# Fitting a helical minibinder to a strand face of UreE

The binder covered a patch of β-strands and neighbouring loops on UreE, a urease accessory protein from Cyanophyceae. On this surface, valines and aromatic rings lay alongside several arginines. All the structures and outcomes described here came from computation, and none was measured in an experiment.

Target sequence: MVVLTRRLAPDSQAAVIGILPLTADERTRSRYRHDLPDGSVVFLQLPRGTVLQDGDLLQADDGQQLRVSAKPEPVLTVTAATPLALMLATYHLGNRHVPLEVTDHYLRLAPDSVLQAMLVEQLQVQVKEEMAPFCPQAGAYQHHAHTHDDHRHDHHHHH

Starting binder, 72 residues: GSELTPEGKAALKAFEELSEEDKAEVLEDLAEVMANFQEDAKEGKITQAEVVKYGMLMFMFLVKRAARREAQ

Co-folded model of the target and the binder:
Amino acid sequence: MVVLTRRLAPDSQAAVIGILPLTADERTRSRYRHDLPDGSVVFLQLPRGTVLQDGDLLQADDGQQLRVSAKPEPVLTVTAATPLALMLATYHLGNRHVPLEVTDHYLRLAPDSVLQAMLVEQLQVQVKEEMAPFCPQAGAYQHHAHTHDDHRHDHHHHH
Amino acid sequence: GSELTPEGKAALKAFEELSEEDKAEVLEDLAEVMANFQEDAKEGKITQAEVVKYGMLMFMFLVKRAARREAQ
């Protein structure tokens, strides 16, 4: 039984025993059981409120490490012909208080038929339903992202 | 099976020797993980037998970790 008790920052040089693919929601669940791709079972026992990021390392008491990856999941990917159209979409989606991934080329959010219809009908954007990694911006929601770096710091290993 | 192993008996003995603060913490953490295992069982991801198995394994882990803290 492998119990992972520490989160470490990404390190591409780290020797890992495997990859733990997790969706955005699963990366917020610090005290859950997960199945590895090989069928073995791991348990997370991280400090409450820990939010994992793509590339983070998880470490067991014996020093074994897993690497977290963002598991492809259903998303809406939003693109636009102009940066202004993408900025306007970001503004409107931000007012909806949903987890949102923001880049200079696309936005991503979880599937939502009401928001999809709003985007298609009211904004100058293209919306694609696809399976992709979903990495919403930290601090977008208190519920699963109290996170961040600057204002919590560093999630708060303040022991 | 379902009867206590030597490891399970040792974990119970070690639990009894913990401070009251650490006993409470172990039980609180165990209740949380058991609720998560029951959620998995309701979704059909694990069986009730696995809930019991994983619950005992996590209890042994939590007690061992608490005992290490008290020894420091």
């Amino acid at each position: 039984m492998v119990v992972l008790t520490r989160r470490l920052a990404p390190d591409s040089q780290a020797a890992v025993i495997g990859i733990l693919p997790l969706t955005a929601d699963e990366r917020t669940r610090s005290r859950y059981r997960h199945d590895l791709p090989d069928g073995s079972v791991v348990f997370l026992q991280l400090p409450r409120g820990t939010v994992l990021q793509d590339g983070d390392l998880l470490q067991a008491d014996d020093g074994q490490q897993l690497r977290v990856s963002a598991k492809p999941e259903p998303v809406l990917t939003v693109t636009a012909a102009t940066p202004l159209a993408l900025m306007l979409a970001t503004y409107h989606l931000g007012n909806r208080h949903v987890p949102l991934e923001v880049t200079d080329h696309y936005l991503r959010l979880a599937p939502d038929s009401v928001l999809q219809a709003m985007l298609v009908e009211q904004l100058q954007v293209q919306v694609k339903e696809e399976m992709a990694p979903f990495c919403p911006q930290a601090g977008a929601y208190q519920h699963h992202a109290h996170t961040h770096d600057d204002h919590r710091h560093d999630h708060h290993h303040h022991h | 099976g379902s009867e206590l192993t030597p490891e399970g008996k040792a974990a119970l003995k070690a639990f009894e020797e913990l401070s009251e603060e650490d006993k409470a913490e172990v039980l609180e953490d165990l209740a949380e993980v058991m609720a998560n295992f029951q959620e998995d069982a309701k979704e059909g991801k694990i069986t009730q037998a696995e809930v019991v198995k994983y619950g005992m394994l996590m209890f042994m882990f939590l007690v061992k970790r608490a005992a290490r803290r008290e020894a420091q």

The binder met this surface mainly through helices 2 and 3. On helix 2, D29 and E32 paired with target R31 and R48, D40 paired with target R33, and N36 hydrogen bonded to target R31 and Y32. Helix 3 laid Y54, L57, M58, F61 and L62 across a strip that included target M1, V3, T5, F43 and Q45. Each mutant was made from the best design so far and compared with it.

## Y54D

What Y54D did to predicted binding, relative to the starting design, was reduce it. The helix 3 tyrosine had rested against target R33 and F43. The aspartate still touched F43 and formed a salt bridge with R33, but binder D40 lost its own bridge to that arginine. The swap probably gave up a broad aromatic surface merely to move an ion pair, and a new contact between binder M58 and target M1 did not compensate.

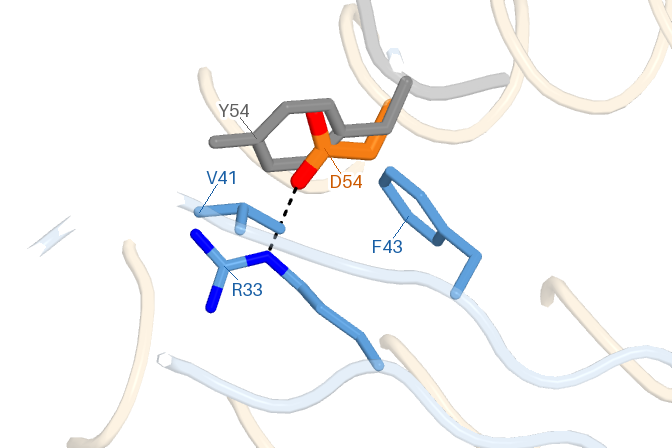
Y54D beside target R33, V41 and F43, with the old side chain in gray, the new one in orange and target residues in blue. In every panel, a dashed line is a polar contact in that particular model; some don't hold up in repeat predictions, and the text doesn't count them.

## E32D and M58W

With E32D and M58W included, the binder was predicted to fall far short of the starting design. On helix 2, E32 had bridged target R31 and R48, while M58 on helix 3 had lain against target F43 and Q45. The mutant could not be placed reliably on the target. Aspartate's shorter reach or tryptophan's bulk might have been responsible, but neither swap was tested alone.

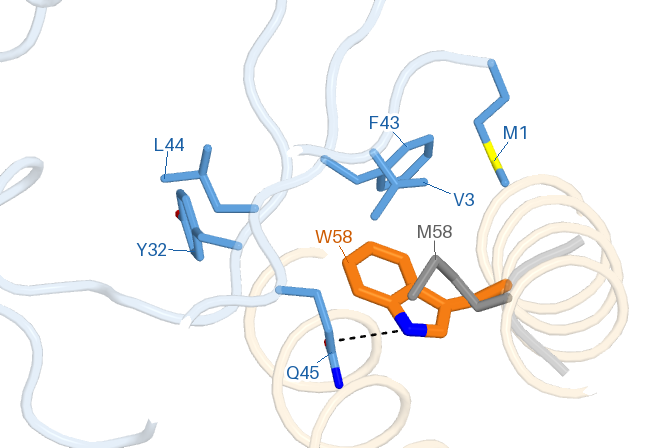
M58W among target M1, V3, Y32, F43, L44 and Q45.

## E32R

It seemed that E32R, placed in the starting design, was highly unfavorable to modelled binding. Where the glutamate had paired with target R31 and R48, there was now no dependable arrangement to inspect. The likely cause was repulsion from putting a positive charge beside two arginines.

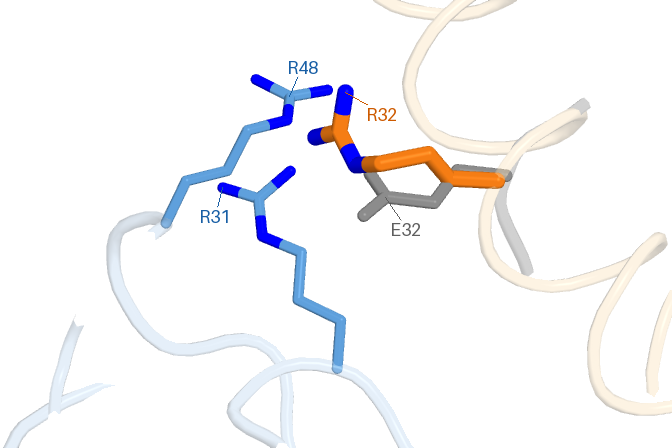
E32R near target R31 and R48, with the mutant laid onto the earlier design's pose.

## L62F

Consider L62F, which raised predicted affinity over the starting design and was carried forward. Both leucine and phenylalanine leaned on target Q45 from helix 3, so no new partner explained the gain. A flat ring may simply have covered the glutamine more fully.

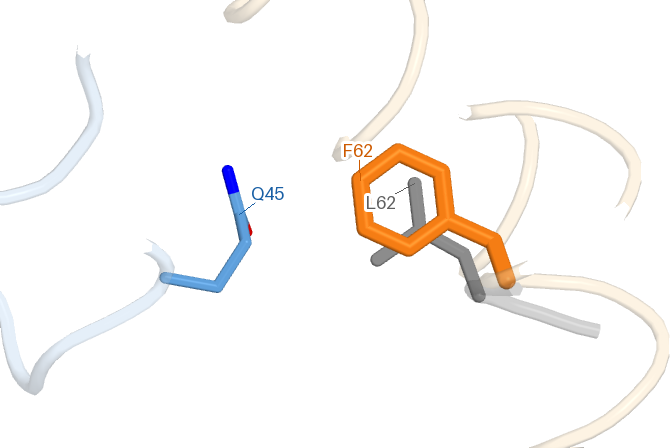
L62F next to target Q45.

## D40E

What D40E did to computed binding, relative to the best design so far, was improve it, and the swap was kept alongside L62F. Either acid on helix 2 formed a salt bridge with target R33. Glutamate's extra methylene plausibly let the charges meet in a more relaxed geometry.

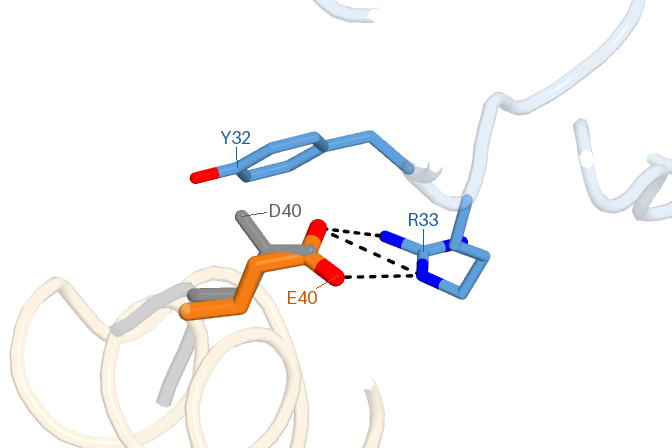
D40E alongside target Y32 and R33.

## E40L

As long as it carried E40L, the binder was expected to underperform the best design so far by a wide margin. Leucine could not replace the salt bridge to target R33, and no convincing complex emerged. A side chain offering neither charge nor hydrogen bonds was presumably a poor neighbour for the arginine's guanidinium group.

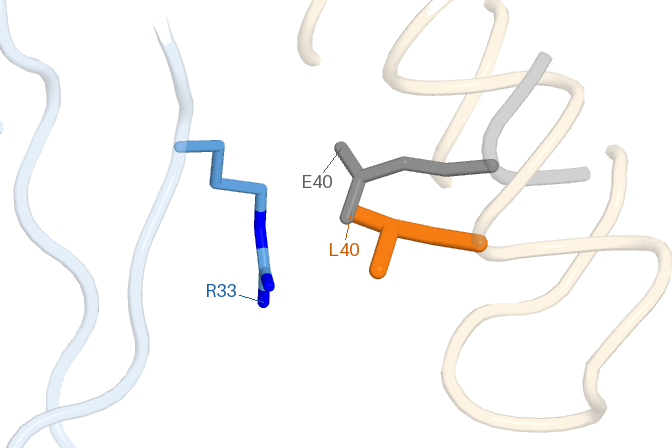
E40L shown with target R33.

## N36W

Placed in the best design so far, N36W appeared unfavorable to predicted binding. The helix 2 asparagine had hydrogen bonded to the backbone of target R31 and to target Y32, against which it also rested. Tryptophan stayed against that tyrosine but made neither bond. Those losses probably outweighed the larger ring and a new contact between binder F61 and target Q45.

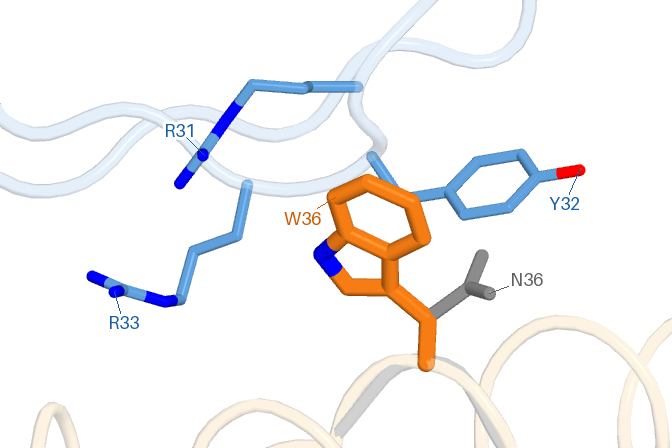
N36W near target R31, Y32 and R33, with the old binder laid onto the new pose.

## Y54V

Take Y54V, which lowered predicted affinity far below that of the best design so far. The tyrosine had covered target R33 and F43, whereas the mutant had no clear placement. Valine is short, β-branched and less comfortable in a helix. It offered neither the ring's reach nor the salt bridge that aspartate had made here, which may explain the size of the loss.

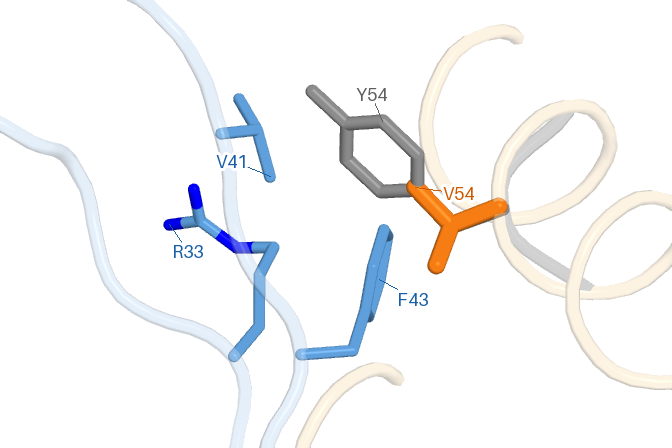
Y54V near target R33, V41 and F43, with the mutant laid onto the earlier design's pose.

## K53E and L57Y

What K53E and L57Y together did to modelled binding was improve it, and both joined L62F and D40E in the best design so far. On helix 3, L57 had touched only target M1. The tyrosine spread over target M1, V3 and F43 and hydrogen bonded to the M1 backbone, while binder Y54 also gained contact with M1.

Binder K53 had lacked a steady partner, and the glutamate only grazed target M1. The contacts made the tyrosine a tempting explanation, but the charge reversal could also have suited this arginine-rich surface, so the credit stayed with the pair.

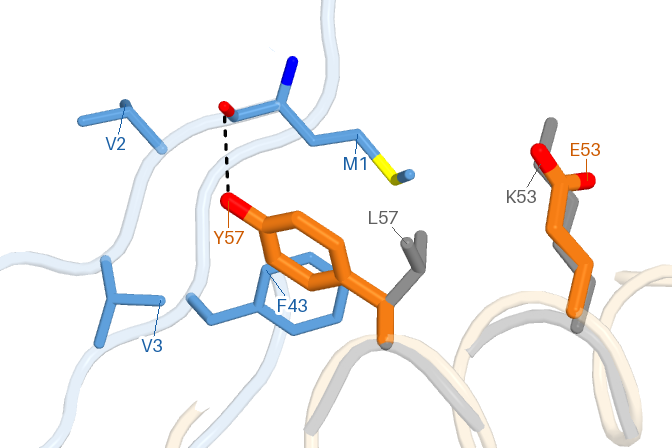
L57Y and K53E beside target M1, V2, V3 and F43.

## F61M

With F61M included, the binder was predicted to trail the best design so far. The helix 3 phenylalanine had spanned target V3 and T5, and methionine retained only V3. A flexible chain seemed less able than a broad ring to cover both strand residues.

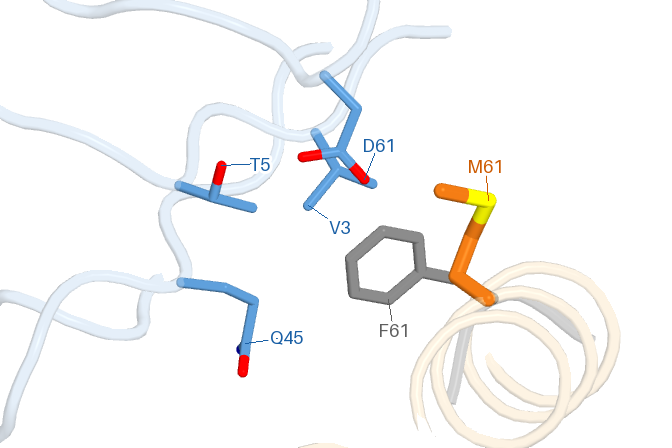
F61M with target V3, T5, Q45 and D61.

## F37Y

It seemed that F37Y was inconsequential for predicted binding, and the best design so far kept its phenylalanine. Either ring on helix 2 lay against target R33 and F43, and the added hydroxyl found no partner on the target. Binder N36 lost its hydrogen bond to the target R31 backbone at no evident cost, suggesting that this bond alone did not account for the N36W result.

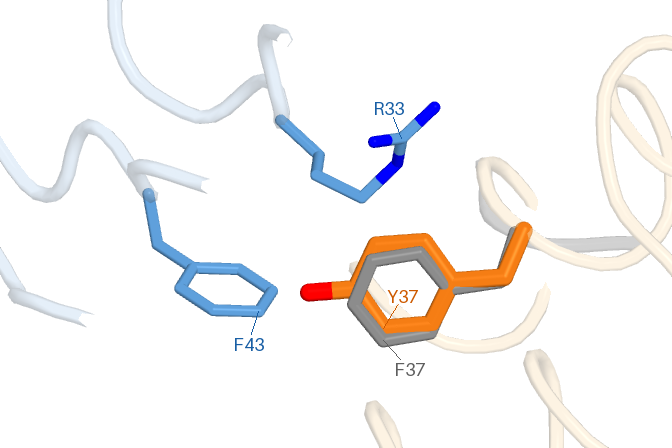
F37Y beside target R33 and F43.

## E32Y

Consider E32Y, which left computed affinity about level with the best design so far and was not adopted. The salt bridges to target R31 and R48 gave way to a tyrosine lying against R31. Aromatic rings often sit well on arginines, and that may have offset the lost ion pairs. The position apparently did not require a negative charge, although it had fared badly with a positive one.

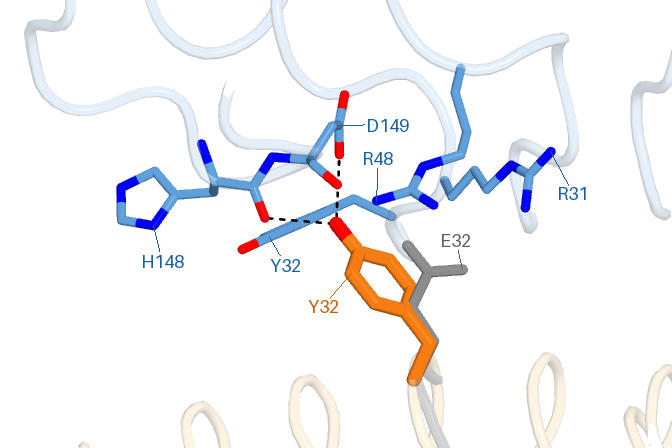
The binder's E32Y swap among target R31, Y32, R48, H148 and D149.

## V33K

What V33K did to predicted binding, relative to the best design so far, was reduce it sharply. The helix 2 valine had only brushed target Q45. Lysine hydrogen bonded to that glutamine and to the backbones of target R31 and L44. However, binder N36 lost its bond to the R31 backbone, and binder M58 came off Q45. The new bonds probably could not repay the cost of enclosing a charge and disturbing its neighbours.

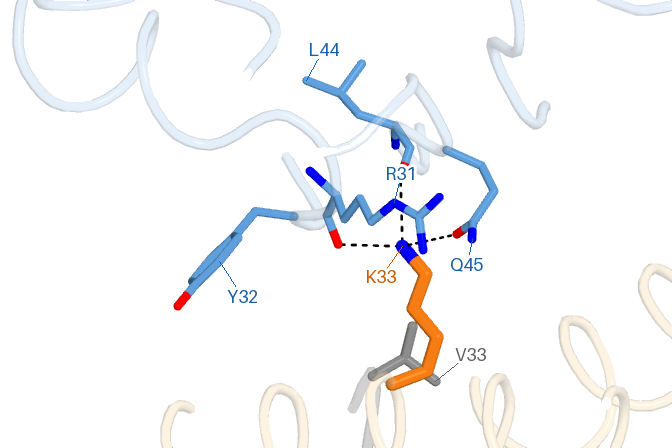
V33K among target R31, Y32, L44 and Q45.

## F37V

As long as it carried F37V, the binder was expected to track the best design so far closely, and the swap was left behind. Valine gave up the ring's contact with target F43 and scarcely reached target R33, while binder E53 settled against target M1. Together with F37Y, this suggested that the ring contributed less than its contacts implied.

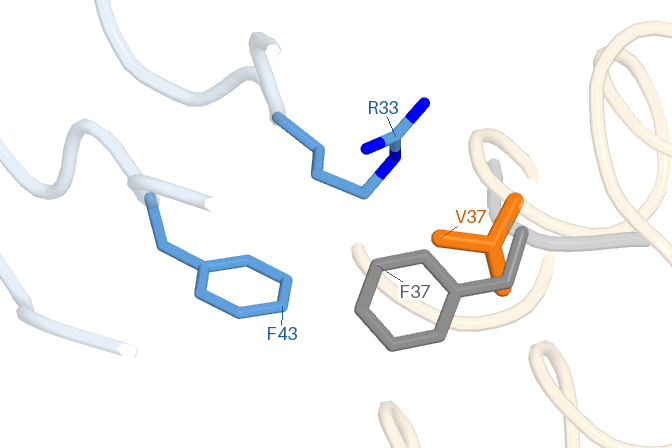
F37V shown with target R33 and F43.

## E40Q

In the best design so far, E40Q appeared to make little difference to modelled binding, so glutamate stayed. In place of the salt bridge, glutamine hydrogen bonded to the side chain and backbone of target R33 and lay against target Y32 and R33. Read with the aspartate and leucine results, this pointed to length and polarity mattering more than formal charge.

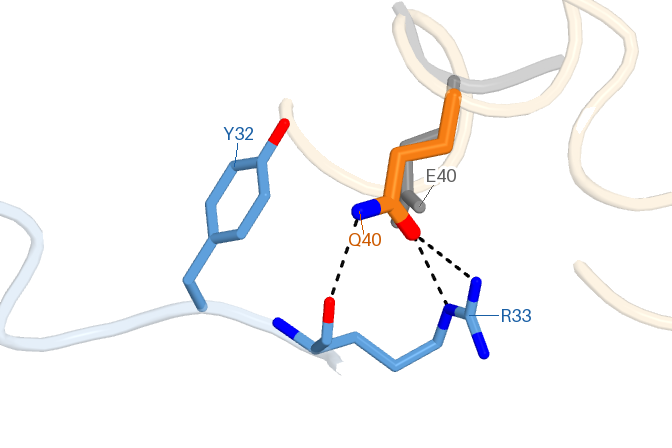
E40Q alongside target Y32 and R33.

## F61L

Take F61L, which greatly lowered predicted affinity relative to the best design so far. Like methionine, leucine kept target V3 and lost target T5, and this time binder M58 also lost its contact with V3. Hydrophobicity alone seemed insufficient here, and the disturbance next door may have deepened the loss.

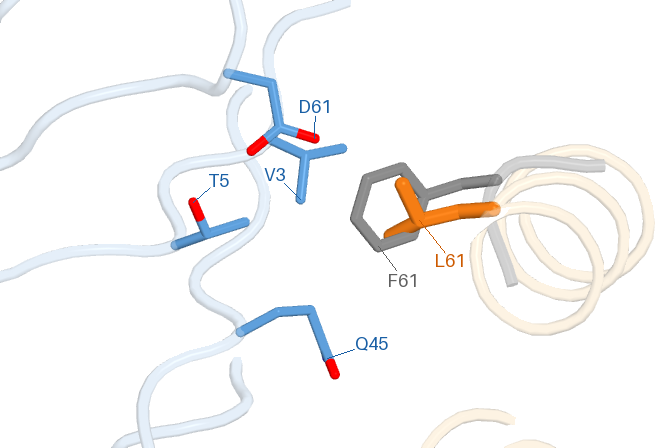
F61L with target V3, T5, Q45 and D61.

## R68E

What R68E did to computed binding, relative to the best design so far, was essentially nothing, and it was not retained. Near the end of helix 3, the arginine had formed a salt bridge with target D61, whereas glutamate found no lasting partner. That bridge was probably worth little, as is common for ion pairs exposed to water.

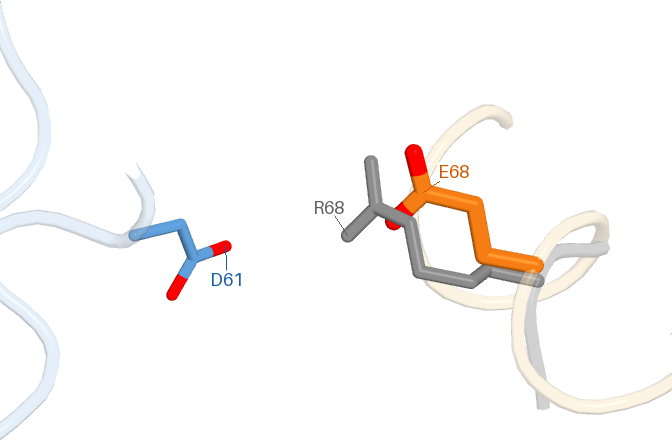
R68E near target D61.

## I46D

With I46D included, the binder was predicted to underperform the best design so far. The loop isoleucine had only skimmed target R33. Aspartate formed a salt bridge with it, while binder E40 lost that partner, paired with target R29 and leaned on target Y32. Binder N36 also gained a hydrogen bond to that tyrosine. As with Y54D, an added acid seemed to compete with binder position 40 for the same arginine.

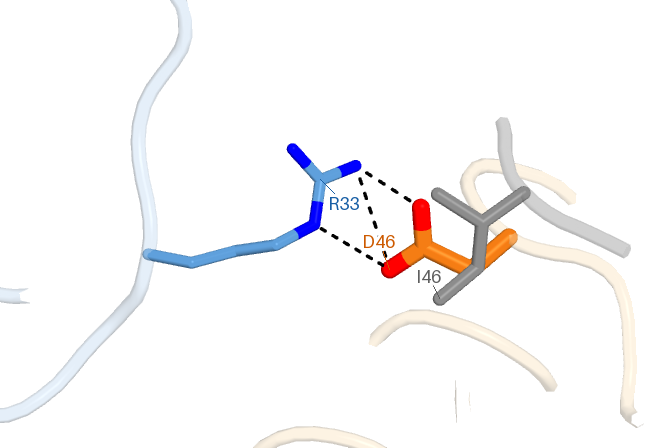
I46D next to target R33.

## The resulting design: D40E, K53E, L57Y and L62F

The best design overall carried these four swaps. Its predicted binding was far better than that of the starting design, and its interface was modelled with confidence.

Final binder: GSELTPEGKAALKAFEELSEEDKAEVLEDLAEVMANFQEEAKEGKITQAEVVEYGMYMFMFFVKRAARREAQ

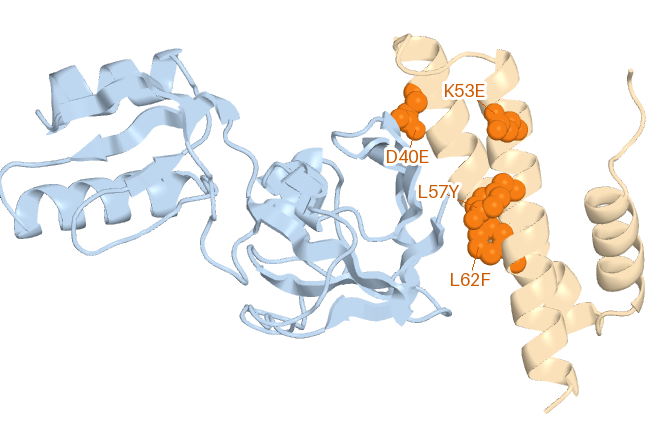
The whole final complex, with the target in pale blue, the binder in pale orange and side chains that differ from the start as orange spheres.

## What this surface asked of a binder

The predictions favored aromatic side chains along binder helix 3. Y54 covered target M1, R33, V41 and F43, F61 spanned target V3 and T5, and every non-aromatic replacement tried at either position lost ground. Binder F62 did better than leucine against target Q45. Binder Y57, favored together with E53, combined packing with a hydrogen bond to the target M1 backbone.

On binder helix 2, they favored partners suited to the target's arginines and backbone: a long polar residue, glutamate or glutamine, at 40, glutamate or tyrosine at 32, and the hydrogen-bonding asparagine over tryptophan at 36. Binder positions 37 and 68 tolerated the swaps tried.

The things to avoid, by these predictions, were a positive charge at binder position 32 or 33, leucine at 40, the combination of E32D and M58W, and an extra acid at 46 or 54 competing for target R33. A new salt bridge or hydrogen bond had to be weighed against the contacts it displaced.